A protein surface that mixes exposed backbone, aromatic side chains and charges of both signs poses a difficult chemical problem: a binder must cover the nonpolar groups while replacing the water it strips from the polar ones. Here such a site, on a lipoate–protein ligase from unclassified Candidatus Micrarchaeota, was the target of a nanobody.

Target sequence: MRDGRNIYKAQKLIKVKVKYDDRIREIEINGDFFLHPEESIADLERMLVGVETNKEKIRQKVKEFLSSGVEAFGFDAETMSEAIIGAIKVD

Starting nanobody: QVQLVESGGGLVQAGGSLRLSCAASGFTFSDYVMAWFRRAPGKEREFVAAIYSSDGSIFYTDSVKGRFTISRDHAKNTVSLQMNSLRPEDTAVYYCAAKRLGPEGKGYFDYWGQGTRVTVSA

Backbone model:
């Protein structure tokens, strides 16, 4: 199991800390963006656990999260998935 | 210590205008995003508008775009919300909020005002 970190400038700053193997095992997402409802970031982090360490799989999960009625400001599914995949070393 | 105090609420007829103000103290503007939220009777609080002091970025919820304008007065340390073309569905208690910027931010606002009531009559 590996650790990864990335700081990515979407529309707003995103910081990712991830523990992973072929799948995300733990993830923490911080930065300058905001969400409404605000507690929803914990839901995104939870939803990402178990997702394959693949850009498109991650993007689809973020898209699913954003379709749940959450308002997100400072990122979208593409930029959040870029921020996350940037913390993961591909072999 | 960060404190936020809203003012400017009141009763207004549909189609009218109202300007809300938020007096902020205890912080450096460049370190925060400032926002307005509102809570209509019987509903959850919802986002209205935000302004990032760091780069001047502004965000609005869709239902207020073109009608509401968020602005800030650096000299007075205030954030304002100009509300035009008001509708009955804009009736709510309006809250000023602040979120500290930085890579450790969790995506939620740390400081909240007490709210100012806006009533839009048909």
């Amino acid at each position: 199991m590996r650790d990864g970190r990335n700081i990515y400038k979407a529309q707003k700053l995103i910081k990712v800390k991830v523990k992973y193997d072929d799948r995300i095992r733990e993830i923490e997402i911080n930065g300058d963006f905001f969400l409404h409802p605000e507690e929803s970031i914990a839901d995104l982090e939870r939803m990402l656990v178990g997702v394959e360490t693949n850009k498109e799989k991650i993007r689809q999960k973020v898209k699913e999260f954003l379709s749940s009625g959450v308002e997100a400001f400072g990122f979208d599914a593409e930029t959040m998935s870029e921020a996350i995949i940037g913390a993961i070393k591909v072999d | 210590q960060v404190q936020l105090v809203e003012s400017g609420g009141g009763l207004v007829q549909a189609g009218g205008s109202l300007r809300l103000s938020c007096a902020a103290s205890g912080f450096t503007f460049s370190d925060y995003v400032m926002a307005w939220f509102r809570r209509a009777p019987g509903k959850e609080r919802e986002f209205v508008a935000a302004i990032y002091s760091s780069d001047g970025s502004i965000f609005y919820t869709d239902s207020v775009k073109g009608r509401f304008t968020i602005s800030r007065d650096h000299a007075k340390n205030t954030v304002s919300l100009q509300m035009n073309s008001l509708r009955p569905e804009d009736t709510a208690v309006y809250y000023c909020a602040a979120k500290r910027l930085g890579p450790e931010g969790k995506g939620y606002f740390d400081y909240w005002g007490q709210g100012t009531r806006v009533t839009v009559s048909a």

All structures and binding outcomes were computed, and none was tested experimentally. Residues are numbered sequentially along each chain, without an antibody numbering scheme. Every mutation was made in the nanobody, starting from the best design so far, called the baseline.

## Design 1

Ala50→Met and Asp55→Tyr in CDR2 were combined with Gly107→Ala in CDR3. Ala50 had touched target Phe34, Asp55 had formed a salt bridge with target Lys12, and Gly107 had hydrogen-bonded to the backbone of target Leu35. In the prediction, this variant looked like a far worse binder than the baseline. It could not be placed reliably, which left the cause unresolved.

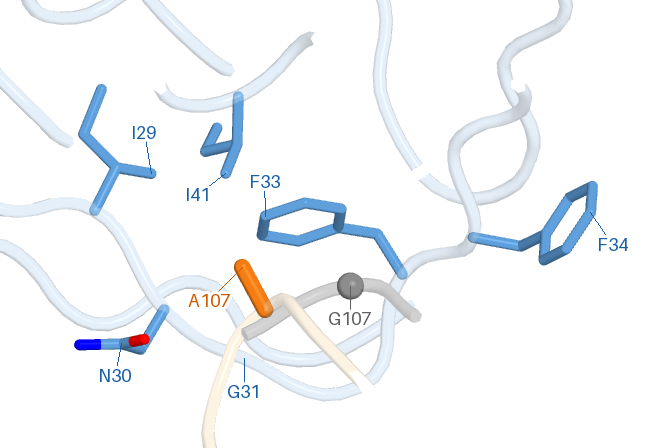
Gly107→Ala near target Phe33, Phe34 and Ile41, with the old side chain gray, the new one orange and target residues blue. These views use one predicted model apiece and draw its polar contacts as dashes; the text goes by what most predictions agree on, which may be fewer bonds.

## Design 2

Tyr52→Phe removed the hydroxyl from a CDR2 residue that lay against target Lys12, Asp32 and Phe34 and hydrogen-bonded to the Asp32 backbone. On this prediction, the mutation would weaken binding. The ring still met Lys12 and Phe34 but lost Asp32, suggesting that the hydroxyl anchored it there.

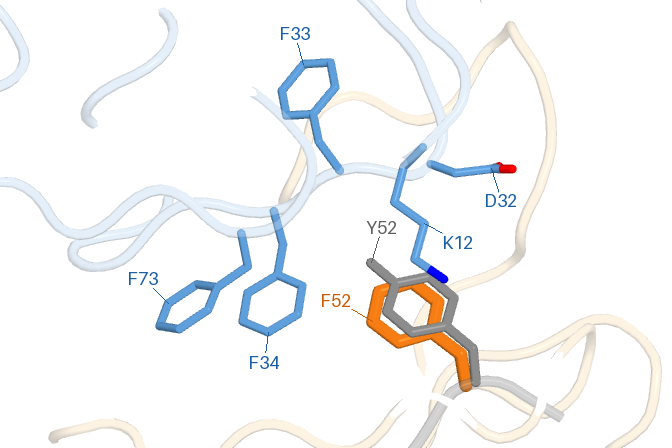
Tyr52→Phe with target Lys12, Asp32 and Phe34.

## Design 3

Pro103→Arg, Lys106→Trp and Phe109→Leu altered CDR3. Pro103 had rested on target Leu13 and Lys15, and Phe109 on target Phe34. Lys106 had engaged the target's Ile29 backbone, Ile41 and Glu45 carboxylate. According to the model, the combination likely diminished binding greatly. No dependable complex emerged, so no single mutation could be blamed.

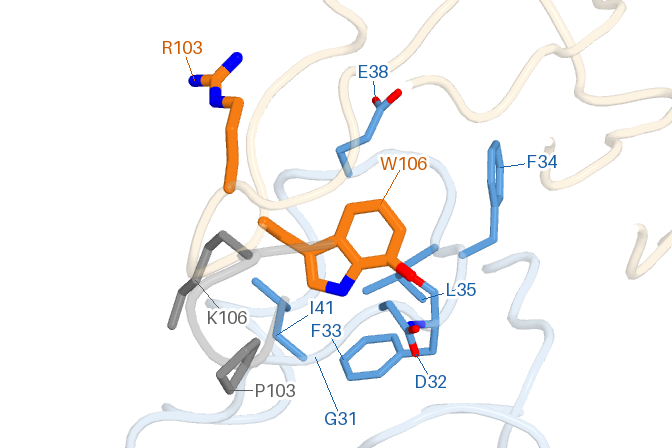
Lys106→Trp and Pro103→Arg with target Asp32, Phe34, Glu38 and Ile41.

## Design 4

Phe59→Val, Leu101→Tyr and Gly107→Phe replaced residues that had met, respectively, the target's Gln11, Lys12 and Phe73 patch, its Asp32 and its Leu35 backbone. The variant was predicted to associate far less readily than the baseline. Val59 reached only Phe73, while Tyr101 stayed on Asp32. Phe107 spread across target Phe33, Phe34, Leu35, Glu38 and Ile41, but binder Glu104 lost its salt bridge to target Lys15, perhaps because added bulk displaced the loop.

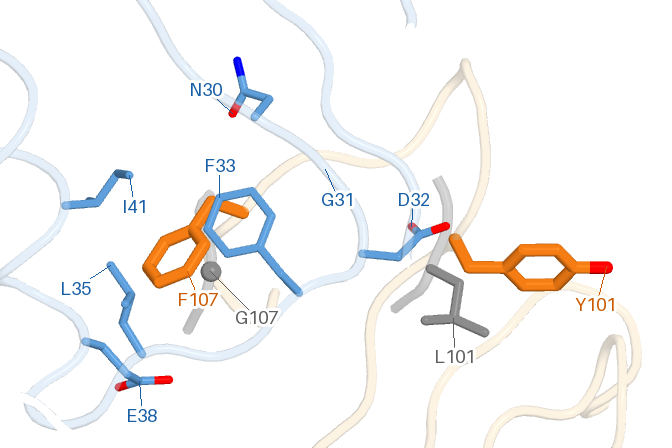
Gly107→Phe and Leu101→Tyr with target Asp32, Leu35, Glu38 and Ile41.

## Design 5

Ser57→Thr, Lys99→Arg and Tyr108→Arg came together. Ser57 had hydrogen-bonded to target Lys12, Lys99 had engaged the target's Gly31 backbone and Phe34, and Tyr108 had leaned on target Glu38. Modelled binding was about as tight as the baseline's. Thr57 kept its bond, Arg99 bonded to the backbones of target Gly31 and Phe33, and Arg108 only grazed Glu38. Binder Gly107 lost its backbone bond, so gains and losses may have cancelled.

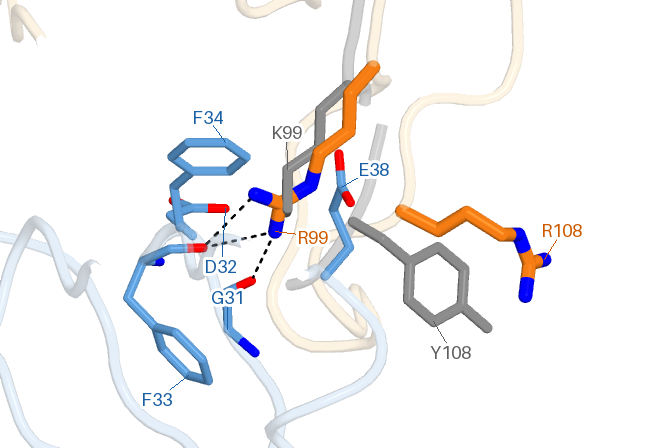
Lys99→Arg and Tyr108→Arg with target Gly31, Phe33 and Glu38.

## Design 6

Tyr52→Asn put a small amide in place of the ring spanning target Lys12, Asp32 and Phe34. The computed variant looked like a much poorer binder, and its position on the target was uncertain. Taken with the milder loss for phenylalanine, this suggested that both ring and hydroxyl mattered.

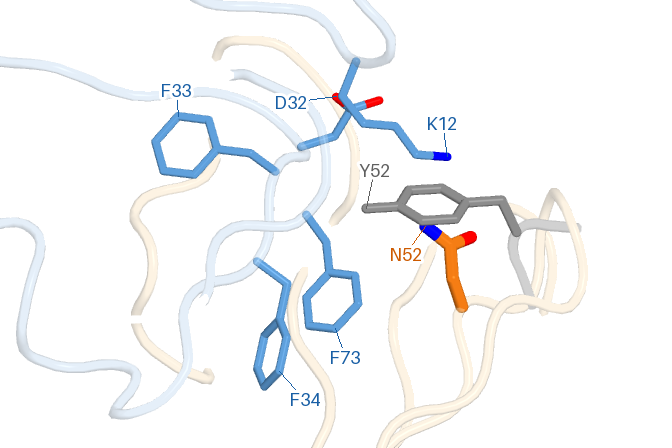
Tyr52→Asn with target Lys12, Asp32 and Phe34.

## Design 7

Ser54→Asp, at a position without steady contact, accompanied Glu104→Asp and Gly105→Thr. Glu104 had paired with target Lys15, Gly105 had bonded to the target's Gly31 backbone, and both had bonded through their backbones to target Asn30. On this prediction, binding would be stronger, and all three mutations entered the baseline.

Asp104 kept the salt bridge, and Thr105 added a side-chain hydrogen bond to the Gly31 backbone, a plausible source of the gain. Binder Lys106 took over bonding to Asn30. Against this, Asp54 approached the like charge of target Asp32, and binder Gly107 lost its bond to target Leu35. This design alone could not apportion the credit.

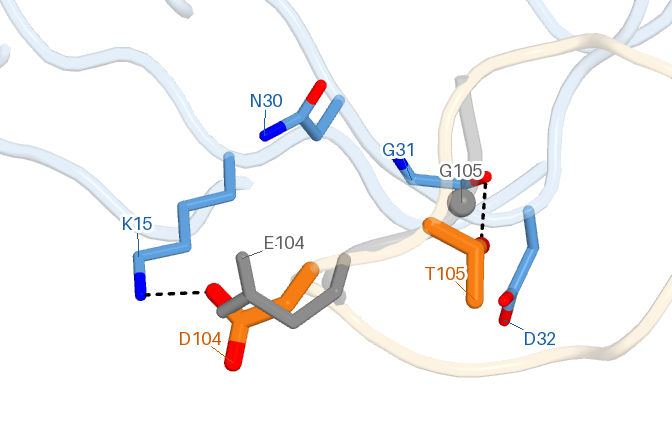
Gly105→Thr and Glu104→Asp with target Lys15, Asn30 and Gly31.

## Design 8

Leu101→Trp enlarged a residue touching target Asp32, while Tyr108→Asn shrank one now lying along target Glu38, Glu39 and Ile41. The model indicated that the pair likely reduced binding sharply. Trp101 remained on Asp32, Asn108 retained only Glu38, and binder Lys99 lost its bond to target Gly31. Either reduced coverage of the target's helix or crowding by tryptophan could have been responsible.

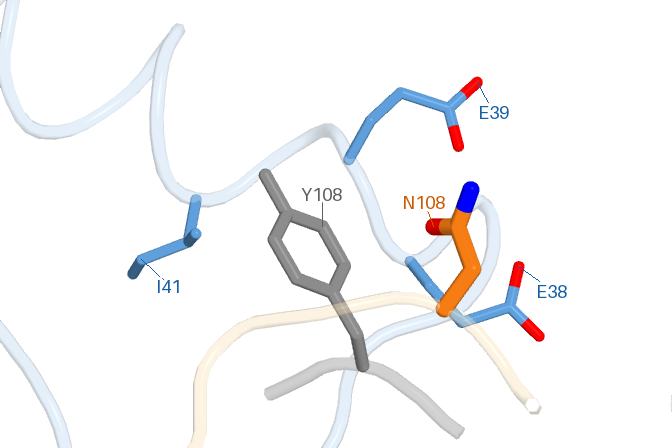
Tyr108→Asn with target Glu38, Glu39 and Ile41.

## Design 9

Lys106→Arg exchanged a cation that had hydrogen-bonded to the target's Ile29 backbone and Asn30, touched its Ile41 and paired with its Glu45. The variant was expected to associate about as readily as the baseline and was not retained. Arginine reproduced every contact, so either long, positive side chain seemed to fit.

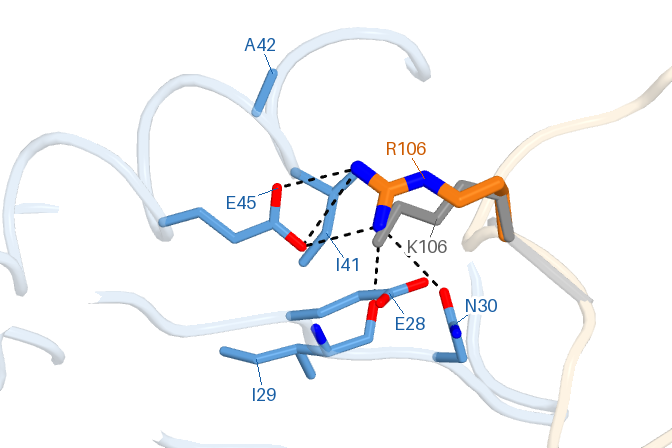
Lys106→Arg with target Ile29, Asn30, Ile41 and Glu45.

## Design 10

Thr28→Ile changed a CDR1 residue with no persistent target contact. The modelled nanobody bound much like the baseline, which stood. Isoleucine also made no steady contact, probably explaining the indifference.

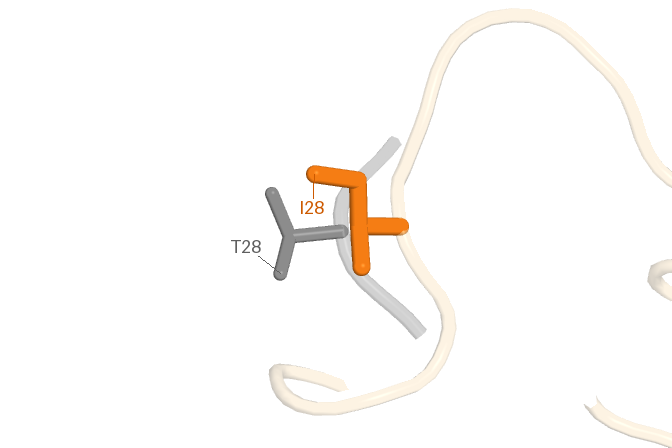
Thr28→Ile, with no target residue near enough to be drawn.

## Design 11

Pro103→Leu and Phe109→Pro were paired. Pro103 had touched target Leu13 and Lys15; Phe109 had touched target Phe34 and Glu38, bonding to the latter through its backbone. The variant looked like a worse binder in the model. Leu103 additionally reached target Ile7, but Pro109 lost Glu38, and contacts shifted elsewhere. Proline lacks an amide hydrogen to donate, and relocating its rigid ring may also have reshaped CDR3.

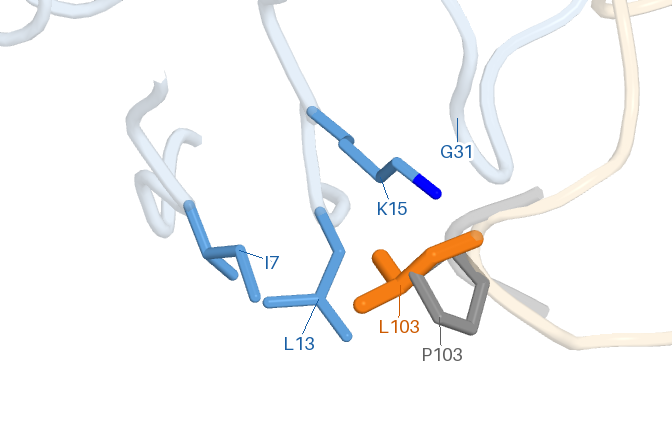
Pro103→Leu with target Ile7, Leu13 and Lys15.

## Design 12

Lys99→Arg, now alone, replaced the amine bonded to the backbone of target Gly31. The prediction was for weaker binding. Arginine bonded instead to the backbones of target Asp32 and Phe33, while binder Ala50 and Tyr52 lost target Phe34. The larger group may have disturbed its neighbours, although its tolerance in design 5 suggested that context mattered.

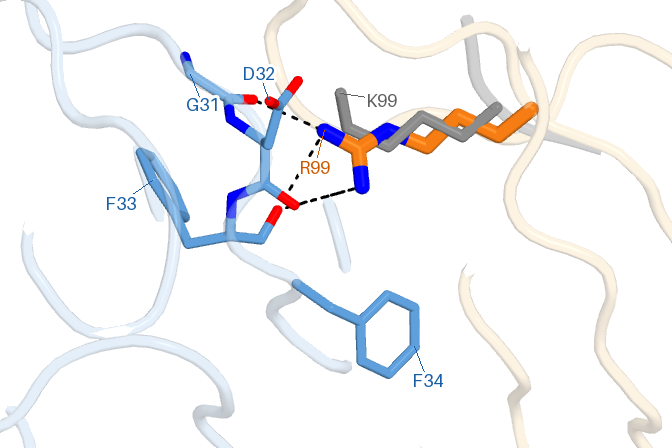
Lys99→Arg with target Gly31, Asp32, Phe33 and Phe34.

## Design 13

Phe59→Leu and Phe109→Leu removed aromatic rings, the former from target Gln11, Lys12 and Phe73, the latter from target Phe34 and Glu38. By the model's account, they likely diminished binding greatly. Leu59 kept only Phe73, and Leu109 only Glu38. Like valine earlier, leucine at 59 seemed unable to span the patch, though neither mutation was isolated.

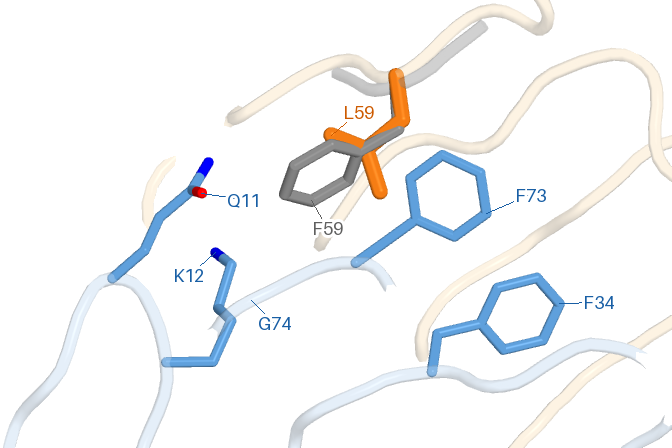
Phe59→Leu with target Gln11, Lys12 and Phe73.

## Design 14

Asp104→Thr removed the carboxylate paired with target Lys15. The variant was predicted to associate far less readily. Threonine merely brushed target Asn30, to which binder Lys106 no longer bonded. A new salt bridge between binder Asp54 and target Lys12 apparently could not replace the one with Lys15.

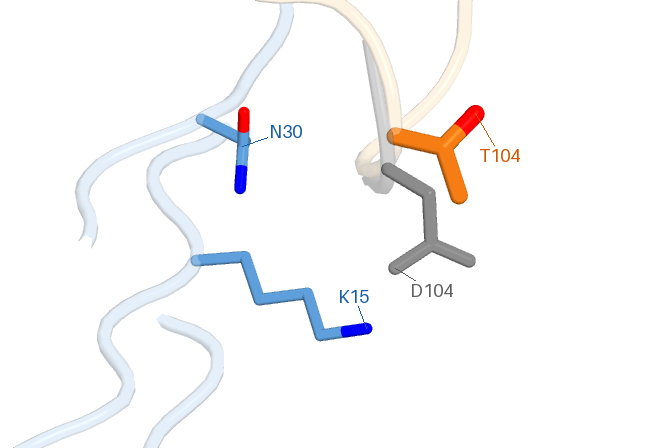
Asp104→Thr with target Lys15 and Asn30.

## Design 15

Lys99→Phe substituted a ring for the amine bonded to target Gly31. Computed binding was about as tight as before, and lysine was kept. Phe99 settled against target Phe34, while the backbones of binder Asp104 and Thr105 bonded to target Asn30, possibly offsetting the hydrogen bonds lost in this loop.

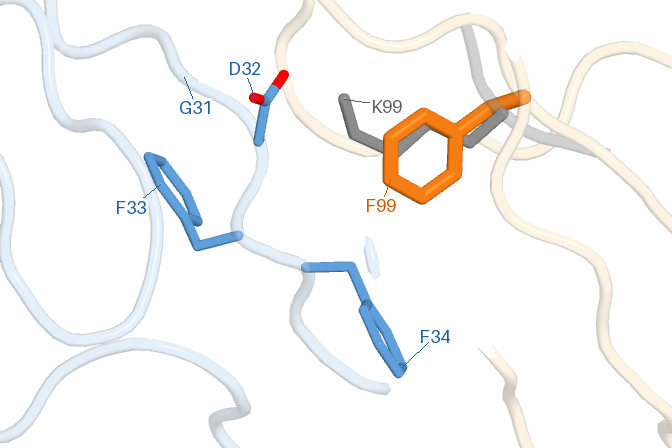
Lys99→Phe with target Gly31 and Phe34.

## Design 16

Lys99→Leu replaced the same hydrogen-bond donor to target Gly31 with an aliphatic group. In the prediction, it looked like a worse binder than the baseline. Leucine also touched target Phe34, but CDR3 backbone bonding shifted, binder Tyr52 no longer rested against target Asp32, and binder Pro103 left target Leu13. Hydrophobicity alone therefore seemed insufficient to do what the flat ring had done.

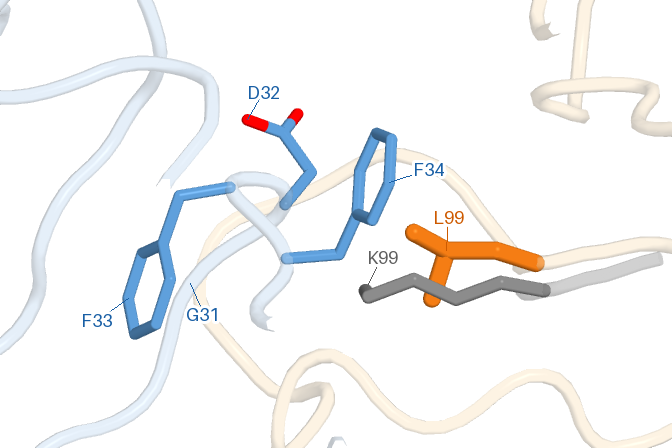
Lys99→Leu with target Gly31, Asp32 and Phe34.

## Design 17

Thr105→Gly removed the hydroxyl bonded to target Gly31, while Lys106→Arg changed the partner of target Ile29, Asn30, Ile41 and Glu45. On this prediction, the pair would weaken binding. Gly105 kept only its backbone bond, and Arg106 only Ile29 and Glu45. Since arginine alone had been neutral, the loss pointed to Thr105, which probably both bonded to the target and restrained the loop.

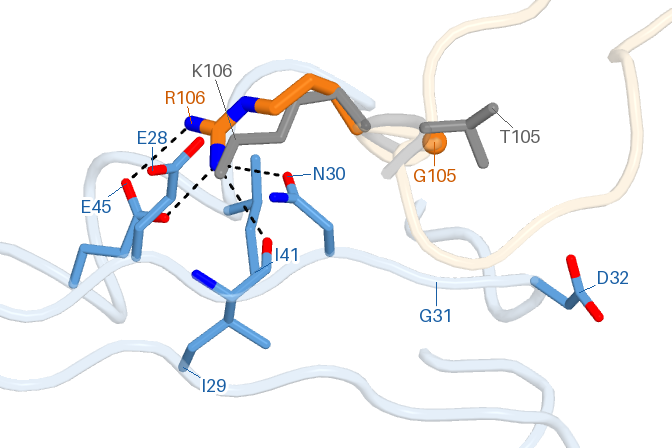
Lys106→Arg and Thr105→Gly with target Ile29, Gly31 and Glu45.

## Design 18

Arg100→Glu reversed a charge with no steady target contact, and Lys106→Arg again changed the residue engaging target Ile29, Asn30, Ile41 and Glu45. From the model, the pair likely enhanced binding, and both mutations were carried forward. Arg106 kept all but Asn30, while Glu100 made no steady contact. The neutrality of Lys106→Arg alone implicated Glu100, but the contacts did not explain the gain.

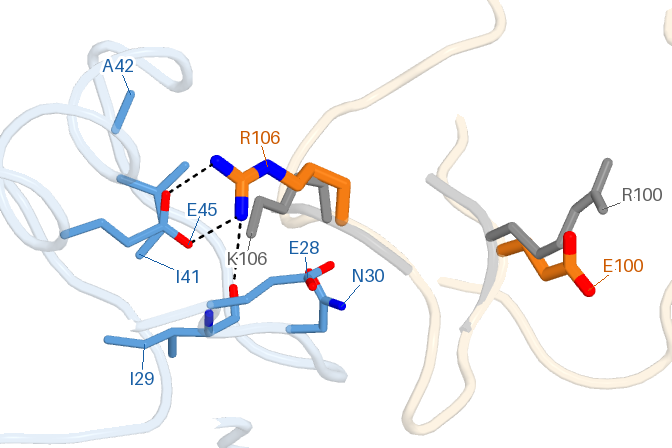
Lys106→Arg and Arg100→Glu with target Ile29, Ile41 and Glu45.

## Design 19

Asp110→Arg reversed another CDR3 charge lacking a stable target partner. The nanobody was predicted to bind more tightly and became the baseline. Arg110 found no partner either, but binder Lys99 regained target Phe34. The backbone of binder Phe47 replaced binder Thr61 in bonding to target Glu71, although Phe47 left target His36 and binder Glu46 approached Glu71's like charge. The benefit was presumably indirect, and its cause remained unclear.

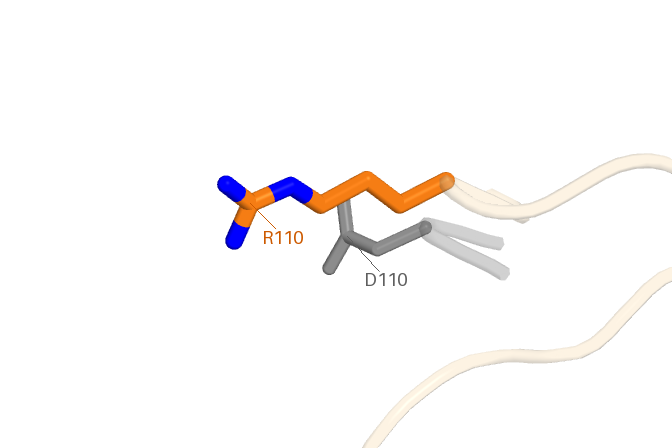
Asp110→Arg, with no target residue near enough to be drawn.

## The resulting interface

Design 19 was the best overall, with predicted binding far better than at the start. It carried Ser54→Asp, Arg100→Glu, Glu104→Asp, Gly105→Thr, Lys106→Arg and Asp110→Arg.

Final nanobody: QVQLVESGGGLVQAGGSLRLSCAASGFTFSDYVMAWFRRAPGKEREFVAAIYSDDGSIFYTDSVKGRFTISRDHAKNTVSLQMNSLRPEDTAVYYCAAKELGPDTRGYFRYWGQGTRVTVSA

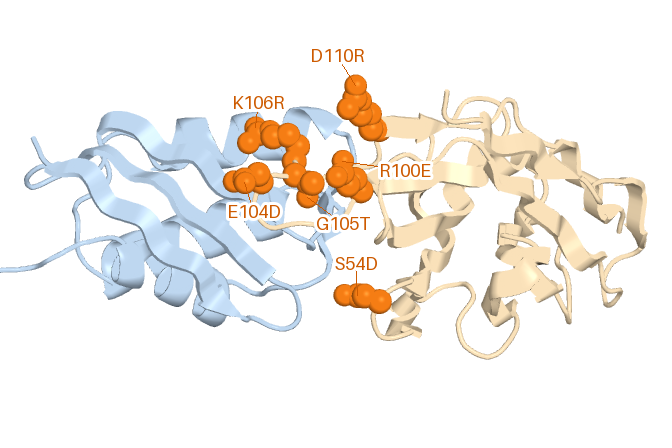
The whole final complex, with the target pale blue, the binder pale orange and side chains differing from the start as orange spheres.

The predictions favored a binder that covered the target's Phe34, His36 and Phe73 with aromatic residues and laid CDR3 along the target backbone from Ile29 to Leu35. The clearest preferences in the binder were tyrosine at 52, for both ring and hydroxyl; a carboxylate at 104, facing target Lys15; and threonine at 105, bonding to target Gly31. Binder position 106 accepted lysine or arginine opposite target Glu45, and position 99 favored lysine or phenylalanine over leucine or arginine. Glutamate at 100 and arginine at 110 were favored without steady contact, and their opposite signs argued against a simple net-charge rule.

Combined mutations suggested, less firmly, keeping the binder's rings at 59, 108 and 109, proline at 103 and glycine at 107. Its framework residues Phe37 and Phe47 also met the target's aromatic patch but were never varied. The predictions thus weighed against shrinking the contacting rings, neutralizing position 104, or adding bulk where CDR3 ran close to the target's backbone.